The target was an XRE family transcriptional regulator from Pseudonocardiaceae, or possibly one domain of it.

Target sequence: MGDIEPTHVDLLISKYANGRSIAEIERENGLTAGALGHHLKPSQRGGAPKFEVLMRFVAALDAPLREVSSAFFADAGAAMDGGEPLPPRAVRLTEQYLGLDPTRRRIADRMIQALVDDQTAETR

Starting nanobody, numbered sequentially along the chain: QVQLQESGGGLVQAGGSLRLSCAASGSTFSNQKMTWYRQAPGKQREWVATMNRFGVLNYASSVEGRFTLSRDNAKNTVYLQMNSLKPEDTAVYYCNLRRGPSQYWGQGTQVTVSS

Modelled complex:
């Protein structure tokens, strides 16, 4: 049960729910039942949500639009390509990498390659 | 450091009124989500009312029409005006502030409504 990697949206919810269920969050925000929960079903994560839906999650979770949209689009993008989505940790690392200047990116590249080489040597 | 302090609780007869206050330090209530919860002995904490960061108010059905949530930004204080109180409103009332992924709780104020 706990072996499945959480989706980006799962982690977003976990971060901002403060231990509340989705139903509790819906009630506290004056939303009809399912107004958030419908969009969390696996069958609904295959496409990009409408802006109205993104803003509903922003308001209900008190989460920034950037984080909400990033989570939904990452999950939707992977589903549209027919592949498994990148783990949220990998997405975060990519964002950190792209935030580095070119000099630090080059350093990061070397560090990652050294770890890859070390792991390869261990498996021989 | 964010701290919240509730006040205004007490003993009141059924049909009476109380006004609860929640004063904040270390953060402001403007542009933050502010929620009142209550907990009766032996029961789970129950949602009462929320002001979201845009100022939209939502109330639990059990209190709608009787309770009014408001905010005074100059005093960094939120209020819960409780009218037409019933014995089932007896509980410890907690103020909650949510700021992004973080939440903060006050220590609570006791409200007791006698029949």
């Amino acid at each position: 049960m706990g072996d499945i990697e959480p989706t980006h949206v799962d982690l977003l919810i976990s971060k901002y729910a403060n231990g509340r269920s989705i139903a509790e969050i819906e009630r506290e925000n004056g939303l009809t039942a399912g107004a958030l929960g419908h969009h969390l079903k696996p069958s609904q994560r295959g496409g990009a949500p409408k802006f109205e839906v993104l803003m509903r999650f922003v308001a209900a979770l008190d989460a920034p639009l950037r984080e909400v949209s990033s989570a939904f689009f990452a999950d939707a993008g992977a589903a549209m390509d027919g592949g498994e989505p990148l783990p949220p940790r990998a997405v975060r690392l990519t964002e950190q990498y792209l935030g580095l200047d070119p000099t630090r990116r080059r350093i990061a590249d070397r560090m990652i390659q050294a770890l890859v080489d070390d792991q390869t040597a261990e498996t021989r | 450091q964010v701290q919240l302090q509730e006040s205004g609780g007490g003993l009141v007869q059924a049909g009476g009124s109380l006004r609860l206050s929640c004063a904040a330090s270390g953060s402001t209530f403007s542009n933050q989500k502010m929620t009142w919860y209550r907990q009766a002995p032996g029961k789970q904490r129950e949602w009462v009312a929320t002001m979201n960061r845009f100022g939209v108010l939502n109330y639990a059905s059990s209190v709608e029409g009787r309770f009014t949530l408001s905010r005074d930004n100059a005093k960094n204080t939120v209020y819960l005006q409780m009218n037409s109180l019933k014995p089932e409103d007896t509980a410890v009332y907690y103020c909650n502030l949510r700021r992004g992924p973080s939440q903060y709780w006050g220590q609570g104020t006791q409200v007791t409504v006698s029949s």

All structures and binding outcomes here were computed, and none was measured.

Trial 1 made the replacement Q103->N in the binder's CDR3, where the glutamine had rested against N18 in a target loop. Per the model, binding moved sharply downward relative to the starting design, which remained the incumbent. The variant could not be placed on the target with confidence. Asparagine keeps the amide but is one carbon shorter, so the contact may have depended on reach.

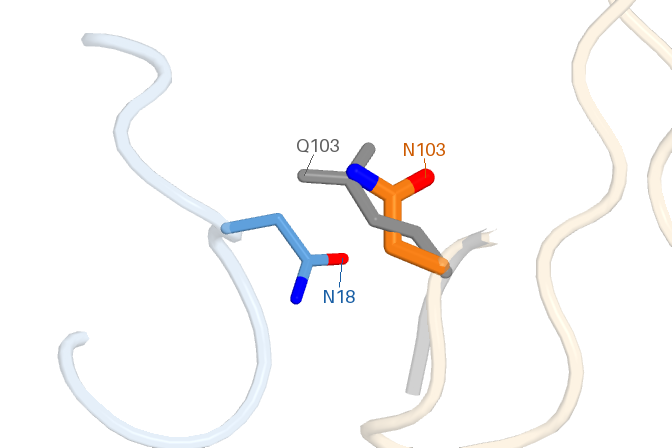
Q103->N beside target N18, with the old side chain in gray, the new one in orange and the target in blue. In every panel, a dashed line is a polar contact in that particular model; the description keeps to bonds found in a majority of the models.

Trial 2 tested R98->N, also in CDR3. The arginine had hydrogen-bonded to target N18, formed a salt bridge with E28 and lain against R20 despite their shared positive charge. Applied to the incumbent, the replacement was predicted to disfavor binding strongly. No reliable pose emerged. A short, neutral side chain probably could not span the distance between N18 and E28, and it had no charge to offer the glutamate.

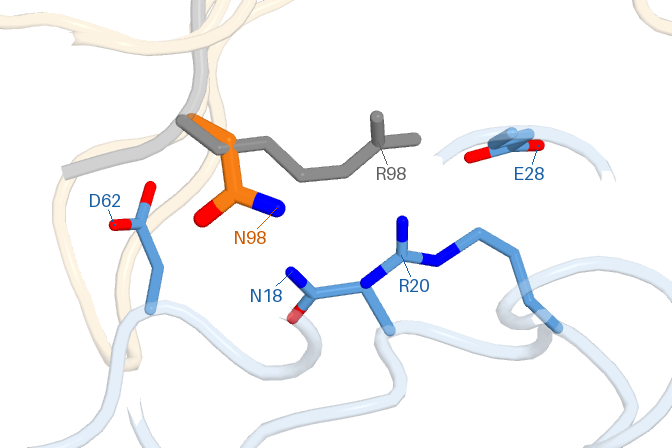
R98->N with target N18, R20, E28 and D62.

Trial 3 introduced P101->L. This CDR3 proline had sat against the target's helical K15 and Y16, with its backbone hydrogen-bonded to N18. In the prediction, the sequence containing leucine bound far more loosely than the incumbent. Its position on the target was uncertain. Leucine is also nonpolar, but it lacks the ring that restrains the backbone, and that restraint may have held the loop against the helix.

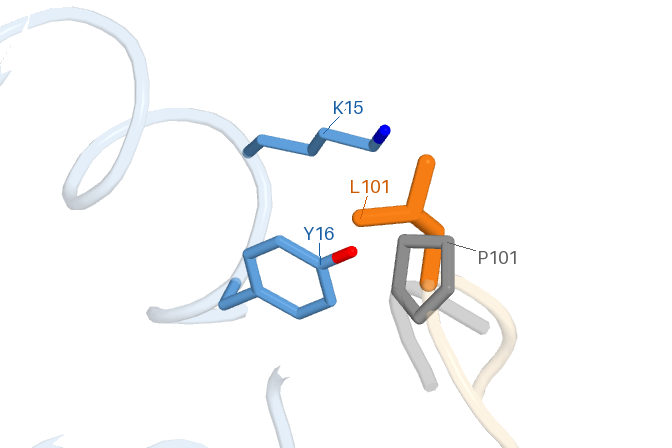
P101->L laid onto the earlier design's pose, near target K15 and Y16.

Trial 4 changed the next CDR3 residue with S102->D. The serine had only grazed target N18. The binder with aspartate was expected to bind more avidly than the incumbent, and it took over that role. D102 made no persistent contact with the target, so the contacts did not explain the gain. An effect on the loop's shape or the binder's net charge was possible.

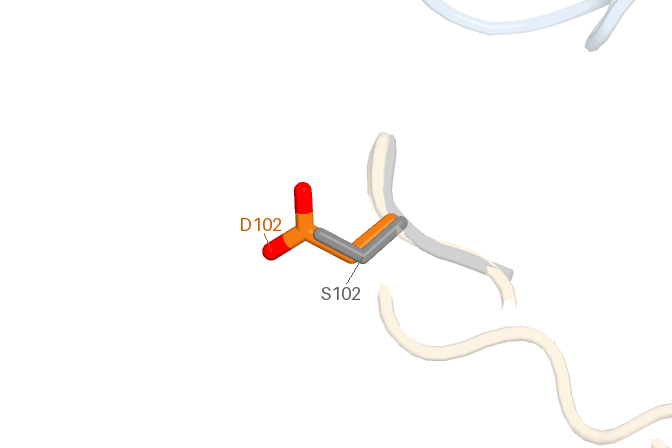
S102->D, with no target residue close enough to be drawn.

Trial 5 put G100->I into the incumbent, which now carried D102. The CDR3 glycine had lightly brushed target Y16 and D62. Once isoleucine was introduced, the nanobody became a much weaker binder in the model, and the replacement was dropped. The complex had no dependable arrangement. Glycine fits tight spaces and allows backbone angles that other residues resist, and either property could have mattered just ahead of the proline.

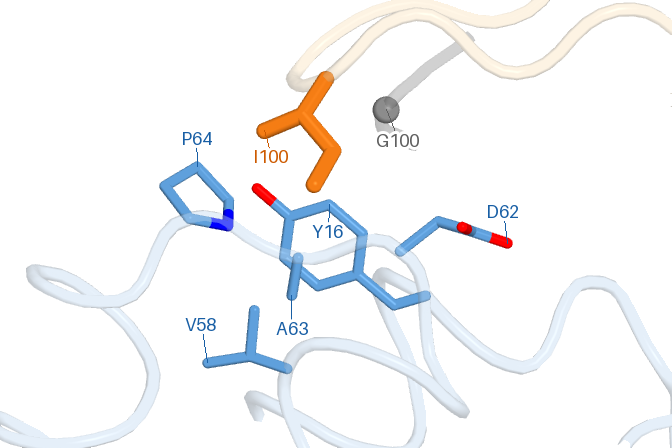
G100->I with target Y16, V58, D62, A63 and P64.

Trial 6 moved to CDR2 with N58->Q. In the incumbent, this asparagine lay against N29 on a target helix. Modelled binding fell steeply, and the incumbent stood. The variant found no trustworthy pose. Since the amide was preserved, the extra carbon may have pushed it past a close fit with the target.

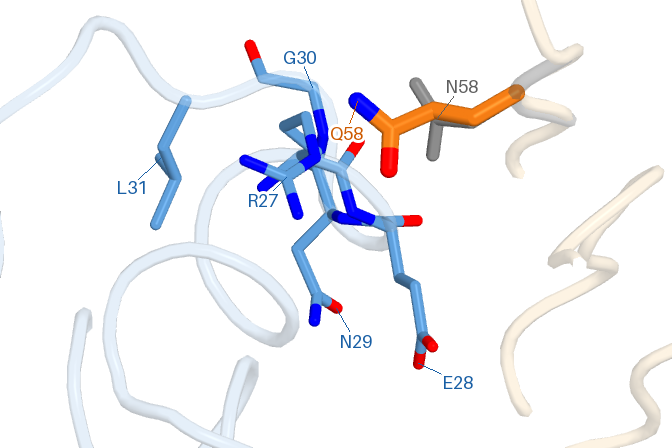
N58->Q laid onto the earlier design's pose, near target R27, E28, N29, G30 and L31.

Trial 7 tested R98->Q. In this incumbent the binder's arginine hydrogen-bonded to target N18 and lay against the like-charged R20, although the salt bridge to E28 was absent. The replacement was computed to disfavor binding and was not kept. Q98 hydrogen-bonded to target R20 and to the backbone of Y16 and L61. Elsewhere, binder K33 lost its hydrogen bond to N29 and its salt bridge with D62, and the backbone of binder P101 lost its bond to N18. Glutamine was apparently long enough to find partners, unlike asparagine, but at a cost to the surrounding interface. Removing the repulsion from R20 did not make up for that.

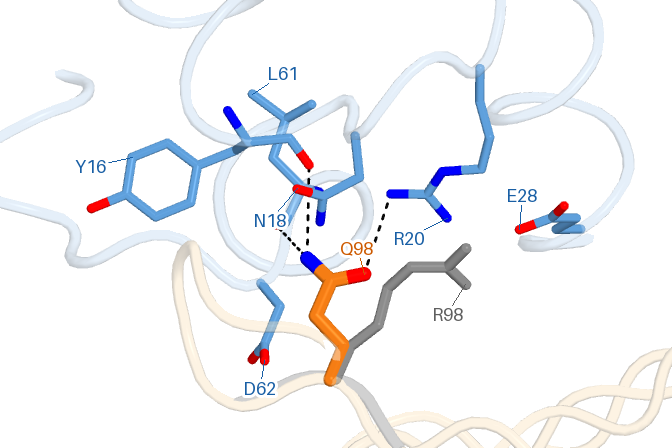
R98->Q with target Y16, N18, R20, E28, L61 and D62.

Trial 8 made the replacement N58->G, removing the CDR2 side chain that lay against target N29. The sequence containing glycine was predicted to bind much more loosely than the incumbent. It could not be positioned with any certainty. Both lengthening and removing this side chain had now been costly, which suggested that asparagine's particular size and polarity suited the site.

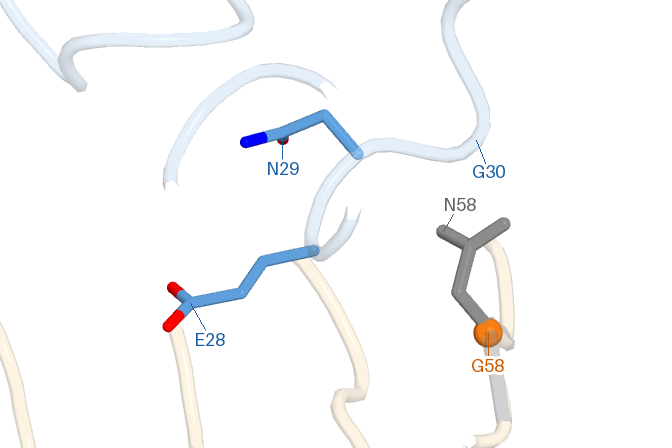
N58->G laid onto the earlier design's pose, near target E28, N29 and G30.

Trial 9 tried P101->R, at the binder proline that contacted target K15 and Y16 and made a backbone hydrogen bond to N18. This binder was expected to bind far less avidly than the incumbent. No convincing pose was obtained. A positive charge near K15 could have been unwelcome, but neutral leucine had also fared badly, so loss of the proline's compact, rigid shape was the simpler inference.

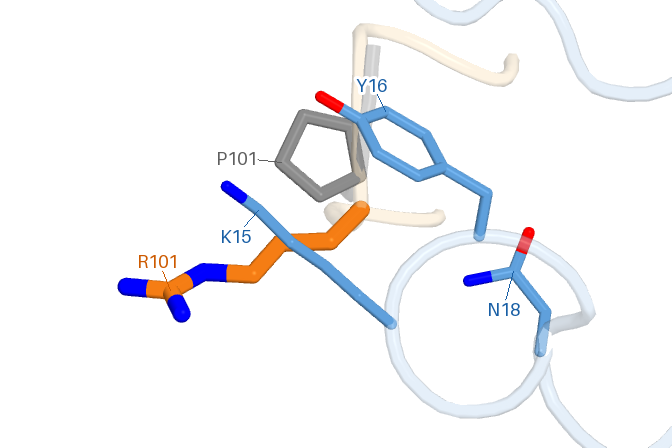
P101->R laid onto the earlier design's pose, near target K15, Y16 and N18.

Trial 10 introduced G100->M where the binder's glycine had made glancing contact with target Y16 and D62. With methionine in place, the nanobody became a far weaker predicted binder than the incumbent. Its placement was again unresolved. A flexible, unbranched side chain had run into the same trouble as branched isoleucine, which pointed to a need for little bulk or for glycine's backbone freedom.

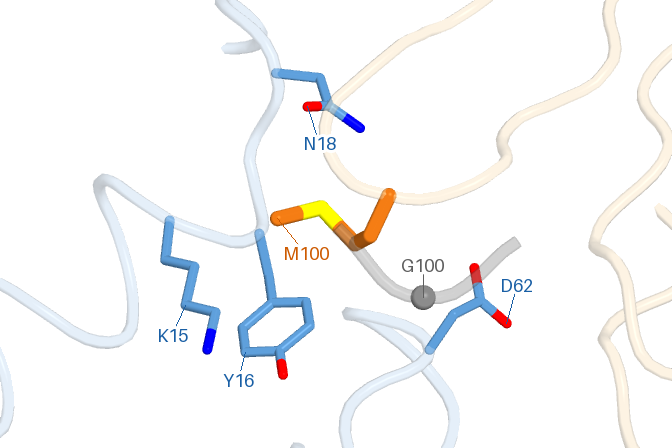
G100->M with target K15, Y16, N18 and D62.

Trial 11 tested R53->V in CDR2. In the incumbent, the arginine only skimmed target V58, D62 and A63. Per the model, binding moved downward, so arginine stayed. V53 settled against D62, but a nonpolar side chain is a poor partner for a carboxylate. The arginine had formed a salt bridge with D62 in the starting design, and its charge may have helped even when direct contact was slight.

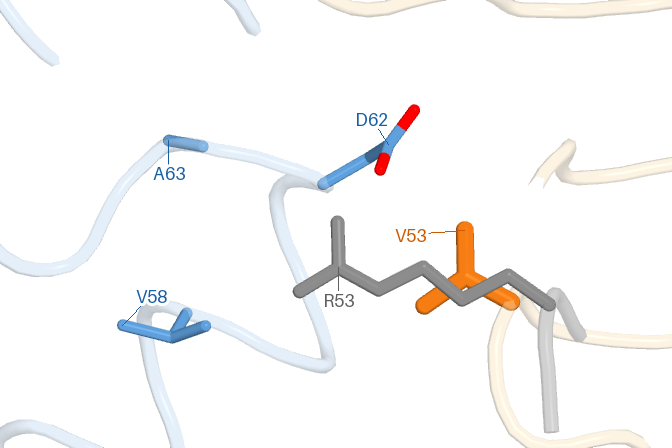
R53->V with target V58, D62 and A63.

Trial 12 made the replacement F29->V in the binder's CDR1, at a residue with no lasting target contact. Applied to the incumbent, it was predicted to favor binding, and the design carrying V29 and D102 became the new incumbent. The valine also stayed clear of the target, leaving the improvement unexplained by contacts. A smaller side chain might have changed how CDR1 settled against the rest of the nanobody.

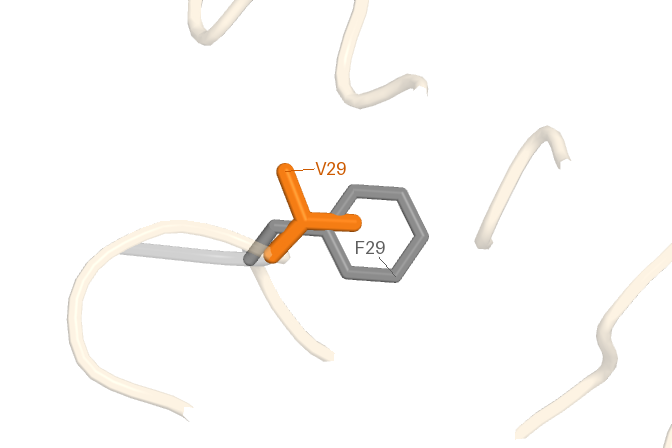
F29->V, with no target residue near enough to be shown.

Trial 13 tried N52->K in CDR2, where the asparagine had made no consistent contact with the target. The sequence containing lysine bound more loosely than the incumbent in the model and was set aside. K52 reached target N29, resting against it and hydrogen-bonding to its backbone, while binder K33 was no longer close to the like-charged target R20. Both changes looked helpful, so the contacts did not account for the decline. The cost of ordering a long, charged side chain may have outweighed them.

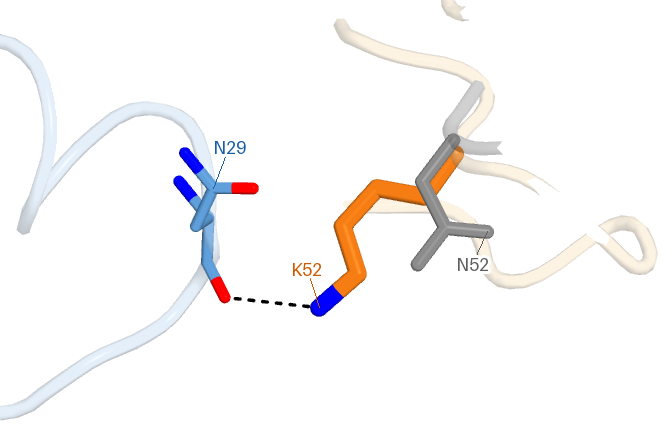
N52->K beside target N29.

Trial 14 introduced K33->T in CDR1. The lysine had hydrogen-bonded to target N29 and the backbone of A59 and A60, lain against D62 in a salt bridge, and sat close to the positive R20. The binder with threonine was expected to bind more avidly than the incumbent, and it was carried forward. T33 simply hydrogen-bonded to D62. Meanwhile, binder R53 gained a hydrogen bond to the backbone of target V58, and binder N58 gained one to the backbone of target G30. A small, neutral hydroxyl probably satisfied D62 without repelling R20, and may have let CDR2 seat more closely.

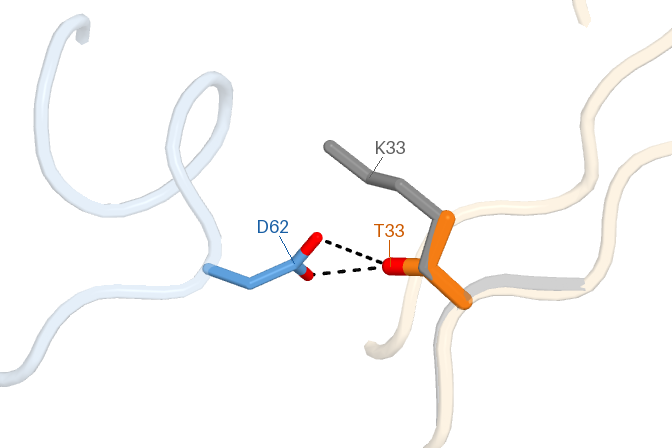
K33->T beside target D62, with the old binder laid onto the new pose.

Trial 15 tested F54->R in the incumbent, now carrying V29, T33 and D102. The CDR2 phenylalanine had rested on A59 in a target helix. Once arginine was introduced, the nanobody became a much weaker binder by prediction. R54 hardly reached A59. Binder Q103 gained a hydrogen bond to the backbone of target N18, but the bonds from binder T33 to D62, R53 to V58 and N58 to G30 were all lost. The aromatic ring likely suited alanine's nonpolar surface and steadied its neighbors in a way that a charged side chain could not.

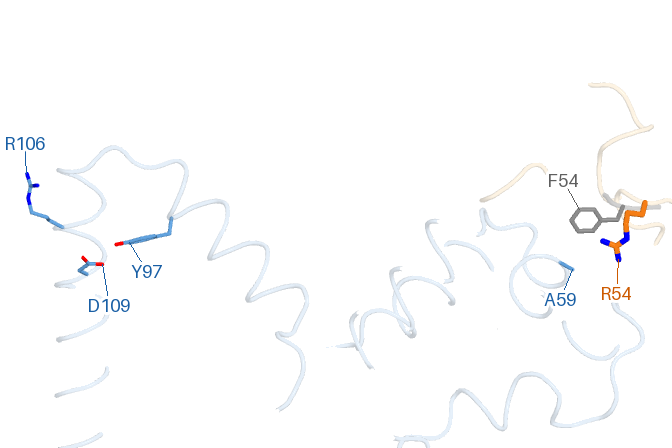
F54->R with target A59, Y97, R106 and D109.

Trial 16 made the replacement T50->K in CDR2, where the threonine had been in marginal contact with target E28. Computed binding dropped sharply relative to the incumbent. K50 hydrogen-bonded to target N29 but came close to the positive R20. Binder T33 and F54 gained packing against target D62 and V58, respectively, while binder N58 lost its hydrogen bond to G30 and binder R98 lost its salt bridge with E28. The lysine seemed to crowd positive charge into a region already holding R20 and R98.

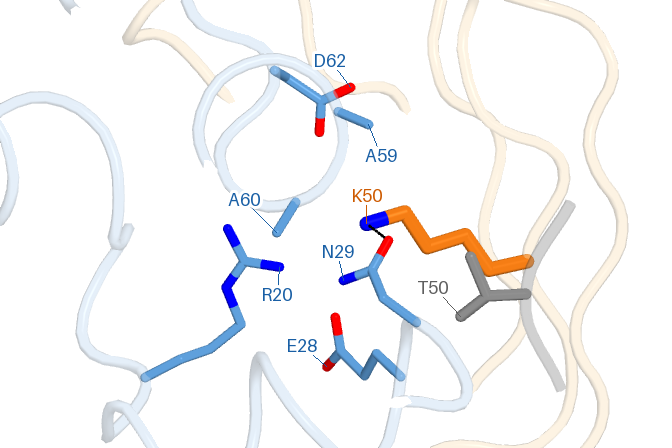
T50->K with target R20, E28, N29, A59, A60 and D62.

Trial 17 tried R98->F. In this incumbent the CDR3 arginine hydrogen-bonded to target N18, lay against R20 and formed the salt bridge with E28. The replacement was predicted to disfavor binding heavily and was discarded. The model did not settle on a pose. Phenylalanine offered bulk but neither charge nor a hydrogen-bond donor, so it was probably a poor match for these polar residues.

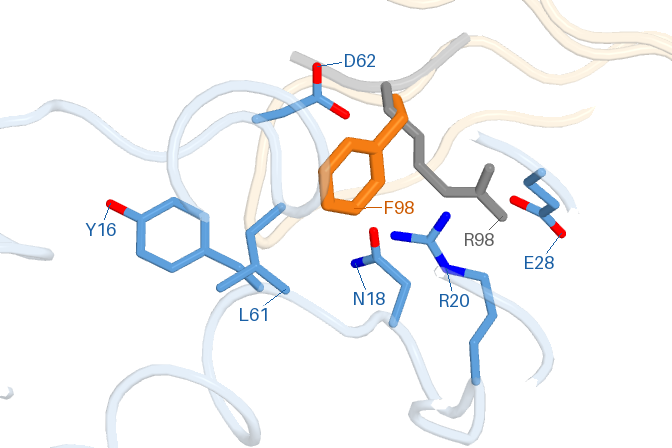
R98->F laid onto the earlier design's pose, near target Y16, N18, R20, E28, L61 and D62.

Trial 18 tested R98->D, reversing the charge of the binder residue that engaged target N18, R20 and E28. The sequence containing aspartate was modelled as binding far more loosely than the incumbent. It yielded no credible pose. Aspartate might in principle have paired with R20, but it is short and would repel E28. Across the residues tried here, arginine's combination of length, hydrogen-bond donors and positive charge appeared to matter more than its repulsion from R20.

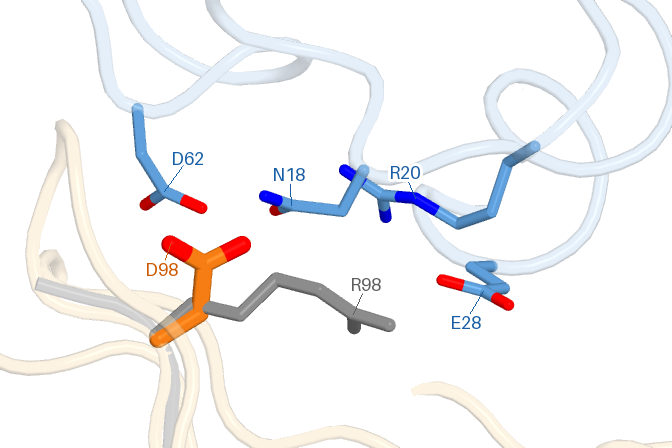
R98->D laid onto the earlier design's pose, near target N18, R20, E28 and D62.

The best design overall was the incumbent from trial 14, combining F29->V, K33->T and S102->D. Its predicted binding was far better than that of the starting nanobody, and its interface was modelled with confidence.

Final sequence: QVQLQESGGGLVQAGGSLRLSCAASGSTVSNQTMTWYRQAPGKQREWVATMNRFGVLNYASSVEGRFTLSRDNAKNTVYLQMNSLKPEDTAVYYCNLRRGPDQYWGQGTQVTVSS

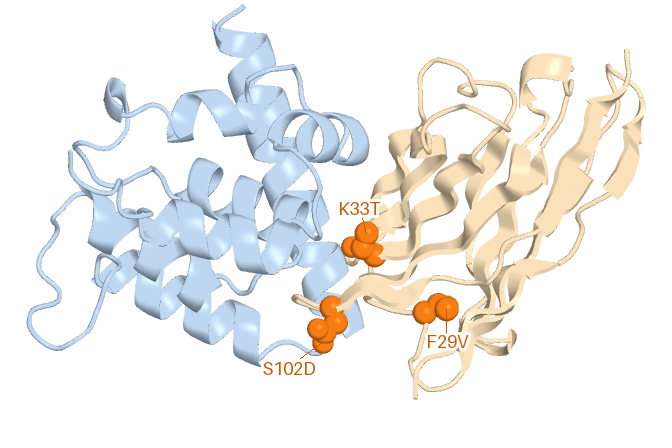
The whole final complex, with the target in pale blue, the binder in pale orange and the side chains that differ from the start as orange spheres.

The predictions favored a CDR3 that kept its original contact residues. Binder position 98 called for arginine, linking target N18 and E28. Proline at 101 lay against K15 and Y16, glycine at 100 was preferred to bulkier residues, and glutamine at 103 suited N18 better than the shorter asparagine.

Around target D62, the model favored a small, neutral hydrogen-bond donor at binder position 33 and arginine at 53, which in the final design formed a salt bridge with D62 and bonded to the backbone of target V58 and A63. Binder position 54 favored phenylalanine against A59, and position 58 favored asparagine against target E28, N29 and G30. The binder's framework completed the interface, with Y37 hydrogen-bonded to E28 and W47 resting on R27 and E28, although neither was varied. Binder V29 and D102 improved predicted binding without steady target contact.

The predictions argued against lysine at binder positions 33 and 50, near target R20, and against adding positive charge at 52, 54 or 101. They also disfavored resizing the amides at 58 and 103 or filling the space at 100. A new hydrogen bond was not enough to justify a replacement, particularly when neighboring residues lost their own.